# Minibinder variants against a gammaproteobacterial methyltransferase

The target is a methyltransferase from Gammaproteobacteria.

Target sequence: MTSERNQQTVYQIVKKIPPGCVATYGQVADLSNAPGRARWIGYLLRQSPPEEKLPWHRVVNAKGRISFPEGSEKHAMQRRLLEEEGVVFTRGVIDLKQFQWTFSLPDWLFAPPPE

Starting binder sequence: QESPEMIFLRNVLRIDPETLYREVQELVAADGNAAYARLGRAIRRFMAVDPDSPEADAILREIMALRRRIREEHRRR

The two are predicted to dock like this:
Amino acid sequence: MTSERNQQTVYQIVKKIPPGCVATYGQVADLSNAPGRARWIGYLLRQSPPEEKLPWHRVVNAKGRISFPEGSEKHAMQRRLLEEEGVVFTRGVIDLKQFQWTFSLPDWLFAPPPE
Amino acid sequence: QESPEMIFLRNVLRIDPETLYREVQELVAADGNAAYARLGRAIRRFMAVDPDSPEADAILREIMALRRRIREEHRRR
């Protein structure tokens, strides 16, 4: 299985995560036809080219935490981007019951086409 | 090769098709659009087949066509 074939699918799935929502790495893997490959999703997002303008900040771990080390520049940047979209952290944890992206069939039916 | 949109739809339906079916039934109750009823029947048929089969492929293409029809009808309103 080639990673390039799965990479573009991962990018397209991550681009579907709405602002103000988050997805877990495992959720993205499941939706991208790569079940069990959550660590691989993290790798792909970290190496994505800047011109993709990928909303990588909307992907968090299964505990609702940012995966970058606390105190790092990337951790602070991801937290700021999520807070700007209305996501709330409590003791460094996002309440996934509230903020995790759930597929909505009405939203999908009328979503604008990708560019 | 299967497009990213088709991969997404297949996997959404594989994960929790009953929730999607319930959402369609809510649309049918609220609007009564015949295309929503057809969409619900397509989801039910997908649930009855191997999600990686040629039959599932055909159902997914039908769902994509229904989406286009629903969007066109919505635009005319």
């Amino acid at each position: 299985m080639t990673s390039e074939r799965n990479q573009q699918t991962v990018y397209q799935i991550v681009k579907k995560i709405p602002p103000g929502c988050v997805a877990t790495y495992g959720q993205v893997a499941d939706l991208s036809n790569a079940p069990g490959r959550a660590r691989w999703i993290g790798y792909l997002l970290r190496q994505s080219p800047p011109e993709e303008k990928l909303p990588w900040h909307r992907v968090v771990n299964a505990k609702g935490r940012i995966s970058f080390p606390e105190g790092s520049e990337k951790h602070a940047m991801q937290r700021r981007l999520l807070e700007e979209e209305g996501v709330v952290f409590t003791r460094g944890v996002i309440d996934l019951k509230q903020f995790q992206w759930t597929f909505s069939l009405p939203d999908w039916l009328f979503a604008p086409p990708p560019e | 090769q299967e497009s990213p949109e088709m991969i997404f739809l297949r996997n959404v339906l594989r994960i929790d098709p009953e929730t999607l079916y319930r959402e369609v039934q809510e649309l049918v109750a609220a609007d009564g659009n015949a295309a929503y009823a057809r969409l619900g029947r397509a989801i039910r048929r997908f649930m009855a087949v191997d999600p990686d089969s040629p039959e599932a492929d055909a159902i997914l293409r039908e769902i994509m066509a229904l989406r286009r029809r629903i969007r066109e009808e919505h635009r005319r309103r």

All structures and binding outcomes here come from prediction, and none has been measured.

## The outer helices and helix 2

The first variant mutates the binder's Ile7 to Met and Ile70 to Leu. Ile7 rests against the target's Thr9 and Asn33, and Ile70 against its Phe110. The pair is predicted to diminish binding sharply. Leu70 adds the target's Leu109, but Met7 loses Asn33 and the binder's Phe8 slips off target Leu31. Flexible methionine may fit less snugly than branched isoleucine, though either mutation could be responsible.

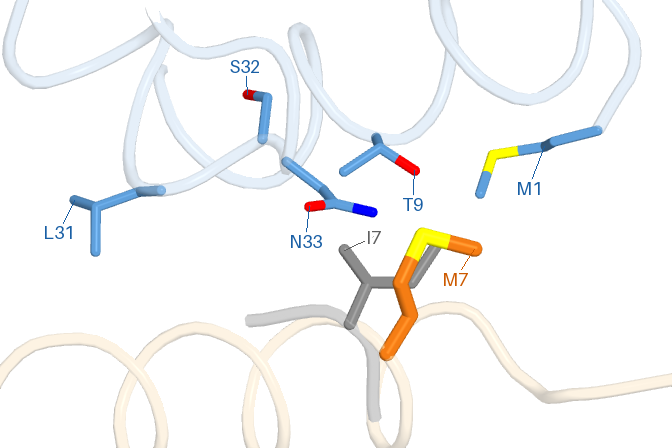
Ile7 to Met near the target's Thr9 and Asn33, with the old side chain gray, the new one orange and target residues blue. Dashes in these pictures mark polar contacts in a single prediction; the text goes by what most predictions agree on, which may be fewer bonds.

Next, Met6 goes to Glu and Glu23 to Asp. Met6 has no lasting contact, while Glu23 hydrogen-bonds to the backbone of target Leu105 and touches Pro106. This variant ranks higher and becomes the best design so far. Asp23 keeps those contacts, Glu6 stays free, and the binder's Phe8 gains target Trp108 as its Arg71 loses Phe110. A shorter acid may hold the same bond with less loss of freedom, but its share of the gain is unknown.

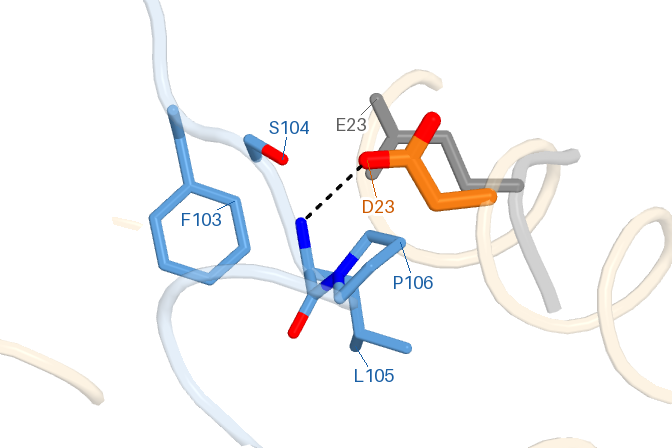
Glu23 to Asp beside the target's Leu105 and Pro106.

Glu26 to Arg and Ala48 to Glu alter two binder residues that sit clear of the target. The ranking is essentially unchanged, and neither is kept. The new side chains also find no partner, which probably explains the tolerance, although the binder's Leu20 loses target Leu105.

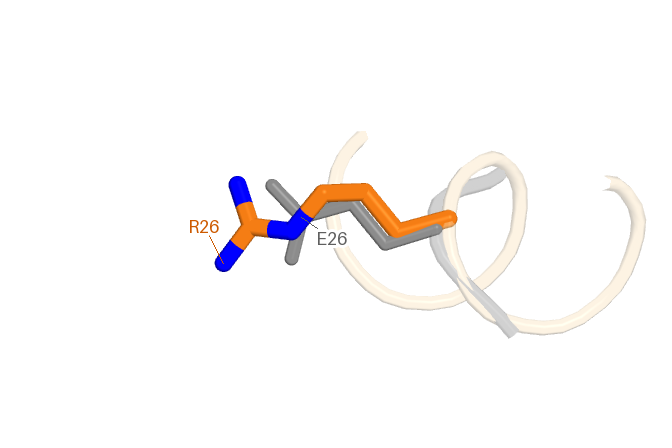
Glu26 to Arg, with no target residue near enough to draw.

## The face of helix 1

Four mutations come together: Glu2 to Leu, Phe8 to Ile, Leu9 to Met and Leu27 to Met. Phe8 nestles among the target's Ile13, Lys16, Leu31, Trp101, Phe103 and Trp108. Glu2 grazes the target's Arg5, Leu9 meets its Trp108, and Leu27 its Leu105 and Pro106. The variant underperforms badly in silico. Ile8 loses target Lys16, Leu31 and Trp108, suggesting that it cannot fill the ring's space. Met9 adds target Phe103, Met27 trades Pro106 for Leu109, and Leu2 only brushes Gln12.

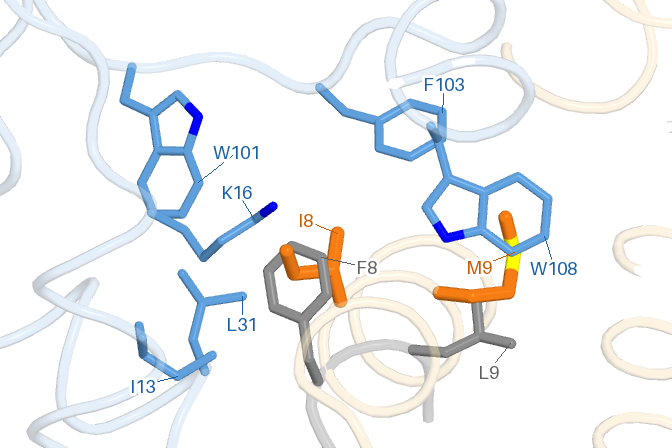
Phe8 to Ile and Leu9 to Met among the target's Ile13, Leu31, Trp101, Phe103 and Trp108.

## Bonds to the target's backbone

Asp23 to Gln and Arg67 to Trp replace binder residues that hydrogen-bond to the target's backbone, at Leu105 and Trp108 respectively. The variant ranks far lower, and the prediction cannot place it reliably. Losing Asp23's charge, or crowding position 67 with a rigid ring, could be the cause.

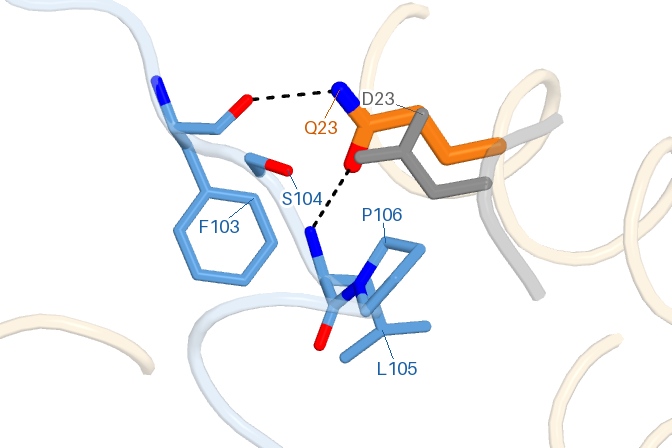
Asp23 to Gln near the target's Ser104, Leu105 and Pro106.

Asp23 then goes to Tyr, alongside Arg71 to Lys. Asp23 holds the target's Leu105 backbone, and Arg71 bonds to its Leu109 and Ala111 backbone. This pair comes out far behind in the prediction, with no trustworthy binding arrangement. Tyrosine may be too bulky, and lysine may bridge backbone carbonyls less well than arginine's broad tip.

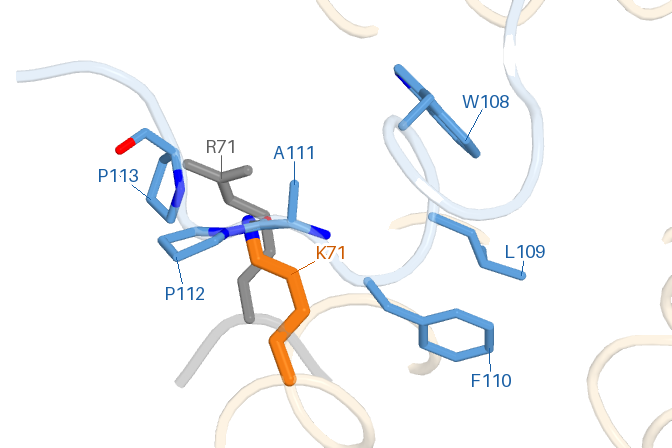
Arg71 to Lys beside the target's Leu109, Phe110 and Ala111.

Another variant combines Glu5 to Leu, Ile7 to Ala, Leu20 to Pro and Arg67 to Ala. Glu5 forms a salt bridge with target Lys16 and a hydrogen bond to Trp108. Ile7 touches the target's Thr9, Ser32 and Asn33, Leu20 its Phe103 and Leu105, and Arg67 its Trp108 and Leu109. Binding is predicted to be much weaker, and the binder's placement is uncertain. The mutations remove polar partners and put a helix-breaking proline into helix 2, any of which might matter.

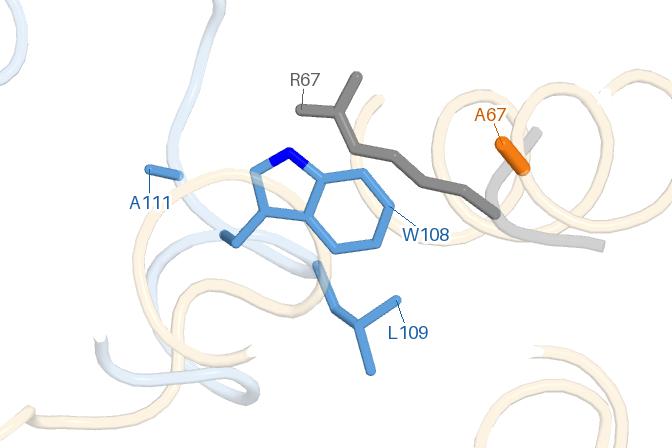
Arg67 to Ala, overlaid on the earlier design's pose, by the target's Trp108, Leu109 and Ala111.

## Helices 1 and 2

Glu5 to Phe and Ile7 to Tyr put rings where the binder meets the target's Lys16 and Trp108, and its Thr9, Ser32 and Asn33. They are predicted to diminish binding greatly, leaving no dependable model of the complex. Phenylalanine cannot form the salt bridge, and tyrosine may crowd its neighbors.

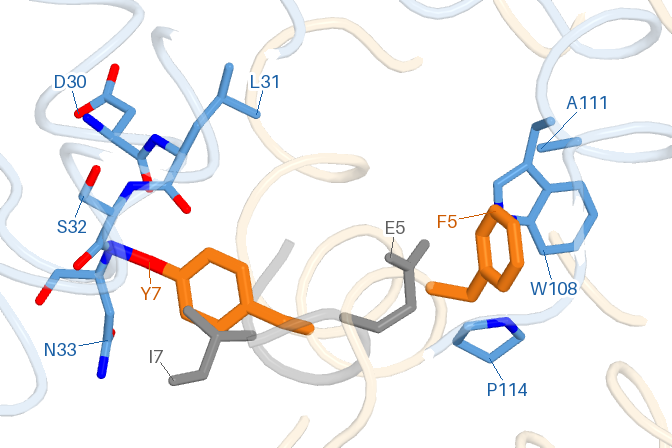
Ile7 to Tyr and Glu5 to Phe near the target's Ser32, Asn33 and Trp108.

Leu20 to Val and Ala35 to Asp now join the earlier Glu26 to Arg and Ala48 to Glu. Only Leu20 touches the target, at Phe103 and Leu105. The variant outperforms the best design so far in silico, and all four mutations are carried forward. Val20 keeps only target Phe103, and the others remain out of contact. The earlier pair was neutral alone, which points toward Val20 or Asp35, but the contacts do not explain the gain.

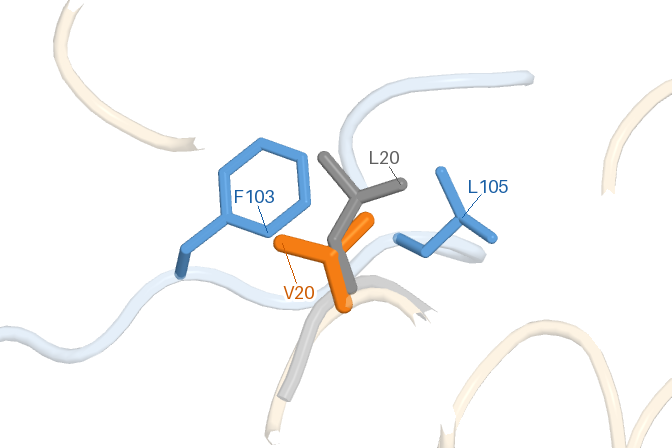
Leu20 to Val beside the target's Phe103 and Leu105.

Glu5 to Asp shortens the partner of target Lys16, and Phe8 to Ile replaces the ring in the neighboring hydrophobic pocket. The variant is predicted to bind more weakly. Asp5 keeps the salt bridge, but Ile8 again loses target Leu31 and Trp108, and the binder's Ile7 leaves Ser32 and Asn33. An underfilled pocket is a plausible reason, though Asp5 may contribute.

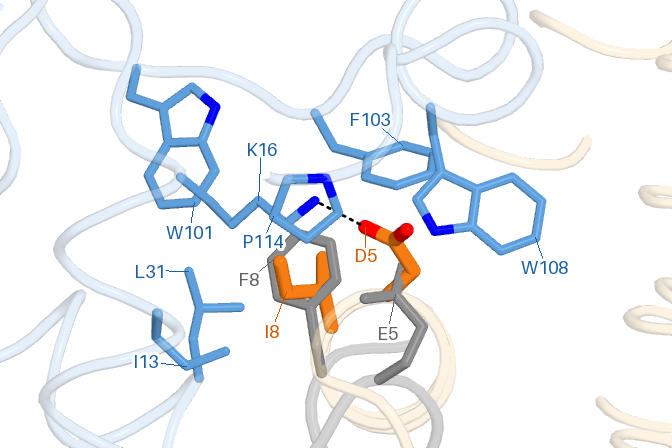
Phe8 to Ile and Glu5 to Asp near the target's Lys16, Leu31, Phe103 and Trp108.

## The N-terminal end and the target's C-terminal stretch

Glu2 to Tyr comes with Arg71 to Tyr. Glu2 makes a backbone hydrogen bond with target Arg5, and Arg71 bonds to the target's backbone at Leu109 and Ala111. The variant ranks about level and is not adopted. Tyr2 only skims Arg5, while Tyr71 lies along the target from Phe110 to Pro113. Ring contact with the prolines may offset the lost hydrogen bonds.

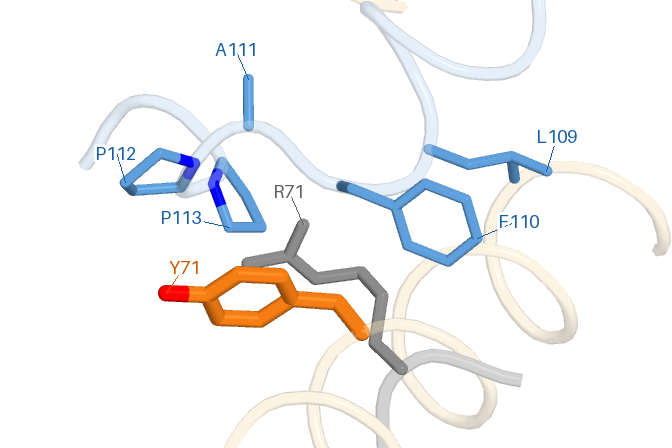
Arg71 to Tyr along the target's Phe110, Ala111, Pro112 and Pro113.

The binder next takes Glu18 to Asp, Leu27 to Met, Asn33 to Ser and Pro54 to Glu. Only Leu27 has a regular contact, with target Leu105. Predicted binding hardly moves, so the best design so far stands. Met27 also reaches the target's Pro106 and Leu109, and the binder's Gln1 bonds to Arg5, but extra contacts evidently need not raise the ranking.

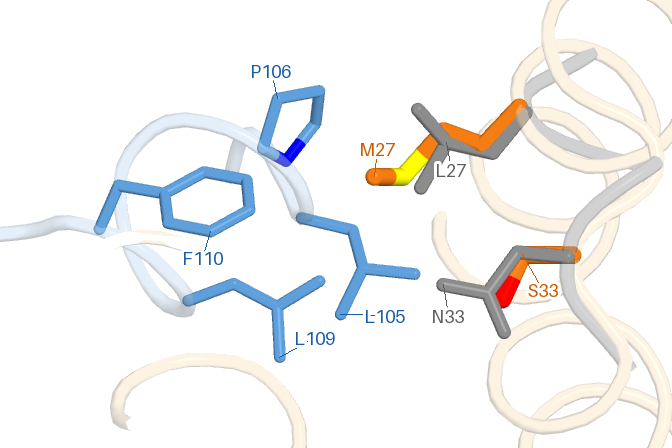
Leu27 to Met and Asn33 to Ser in the binder, with the target's Leu105, Pro106 and Leu109.

Gln1 to Phe, Glu2 to Asp, Thr19 to Phe and Arg67 to Lys follow. Gln1 skims the target's Arg5, Glu2 bonds to it, Thr19 grazes its Phe103, and Arg67 bonds to its Trp108 backbone. The set comes out behind in the prediction. Lys67 preserves arginine's contacts, Phe1 leans on target Arg5, and Phe19 remains marginal. Asp2 loses its hydrogen bond, one possible cause among several.

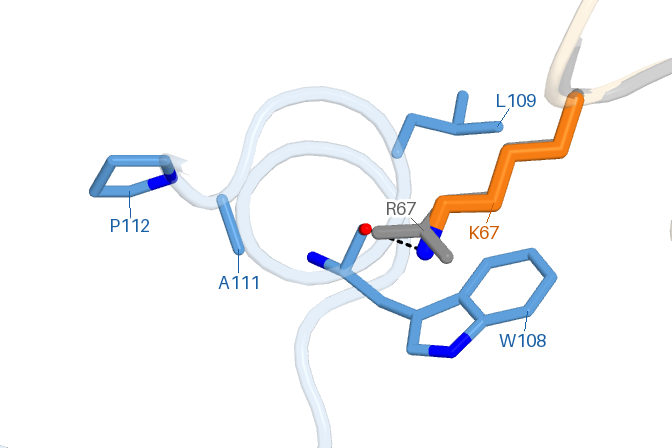
Arg67 to Lys near the target's Trp108, Leu109 and Ala111.

Gln1 to Lys and Glu5 to Trp change a residue that brushes target Arg5 and the one that engages target Lys16 and Trp108. The variant ranks much lower and cannot be positioned with confidence. As with Leu and Phe at position 5, the missing acid is a likely factor, and Lys1 might also repel Arg5.

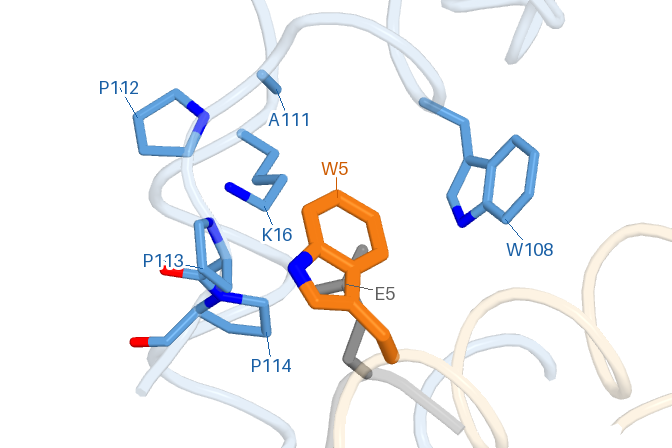
Glu5 to Trp near the target's Lys16, Trp108 and Pro114.

## The rim of the interface

Ile15 to Arg replaces a residue lying against target Asp30, while Asp23 to Glu restores the original partner of target Leu105 and Pro106. The variant is predicted to bind far more weakly. Arg15 forms no salt bridge and scarcely reaches Asp30, and Glu23 keeps the backbone bond but loses Pro106. Looser packing at either site may be responsible.

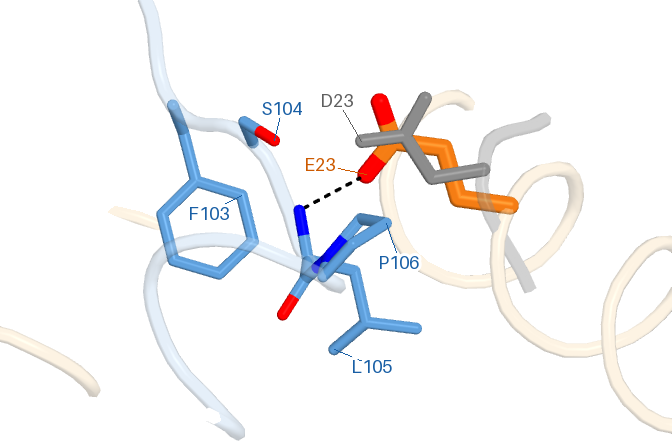
Asp23 to Glu beside the target's Leu105 and Pro106.

Ile7 to Leu and His74 to Trp act on residues touching the target's Thr9, Ser32 and Asn33, and its Phe110, respectively. The pair underperforms in silico. Trp74 gains no new partner, Leu7 loses target Ser32, and the binder's Asn11 loses its hydrogen bond to target Asn33. Isoleucine's shape may seat helix 1 better, though Trp74 is not ruled out.

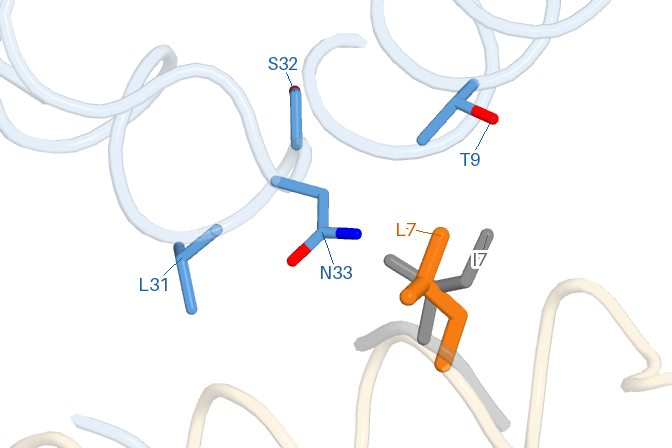
Ile7 to Leu near the target's Thr9, Ser32 and Asn33.

## What the target asks of a binder

The best design overall carries Met6 to Glu, Leu20 to Val, Glu23 to Asp, Glu26 to Arg, Ala35 to Asp and Ala48 to Glu. It ranks far above the start, with a confidently predicted interface.

Final binder sequence: QESPEEIFLRNVLRIDPETVYRDVQRLVAADGNADYARLGRAIRRFMEVDPDSPEADAILREIMALRRRIREEHRRR

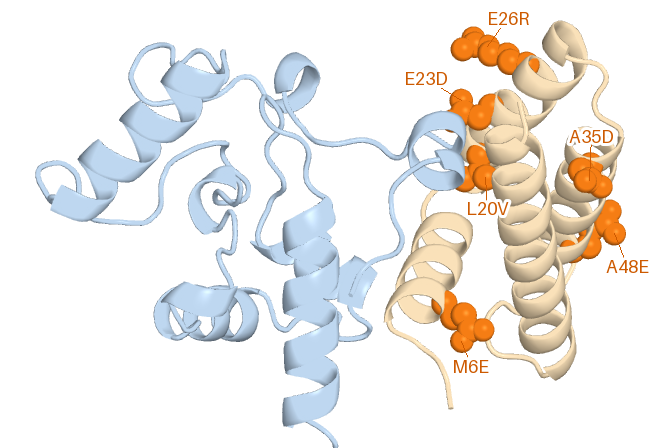
The final complex, with the target pale blue, the binder pale orange and the side chains that differ from the start as orange spheres.

Because mutations always came in groups, preferences at single positions are inferences. On binder helix 1, the predictions favor an acid at 5 for target Lys16, isoleucine at 7 beside Thr9 and Asn33, and phenylalanine at 8 in the pocket formed by Ile13, Leu31, Trp101, Phe103 and Trp108. On helix 2, they favor a compact hydrophobic residue at 20 against target Phe103 and aspartate at 23 for the Leu105 backbone. Helix 4 covers target Trp108 to Ala111, with arginine favored at 67 and either arginine or tyrosine at 71.

The predictions disfavor hydrophobic replacements for Glu5, a smaller side chain at 8, longer ones at 23 and proline within helix 2. Charged residues appear well tolerated at binder positions 6, 26, 35 and 48, which lie outside the contact surface.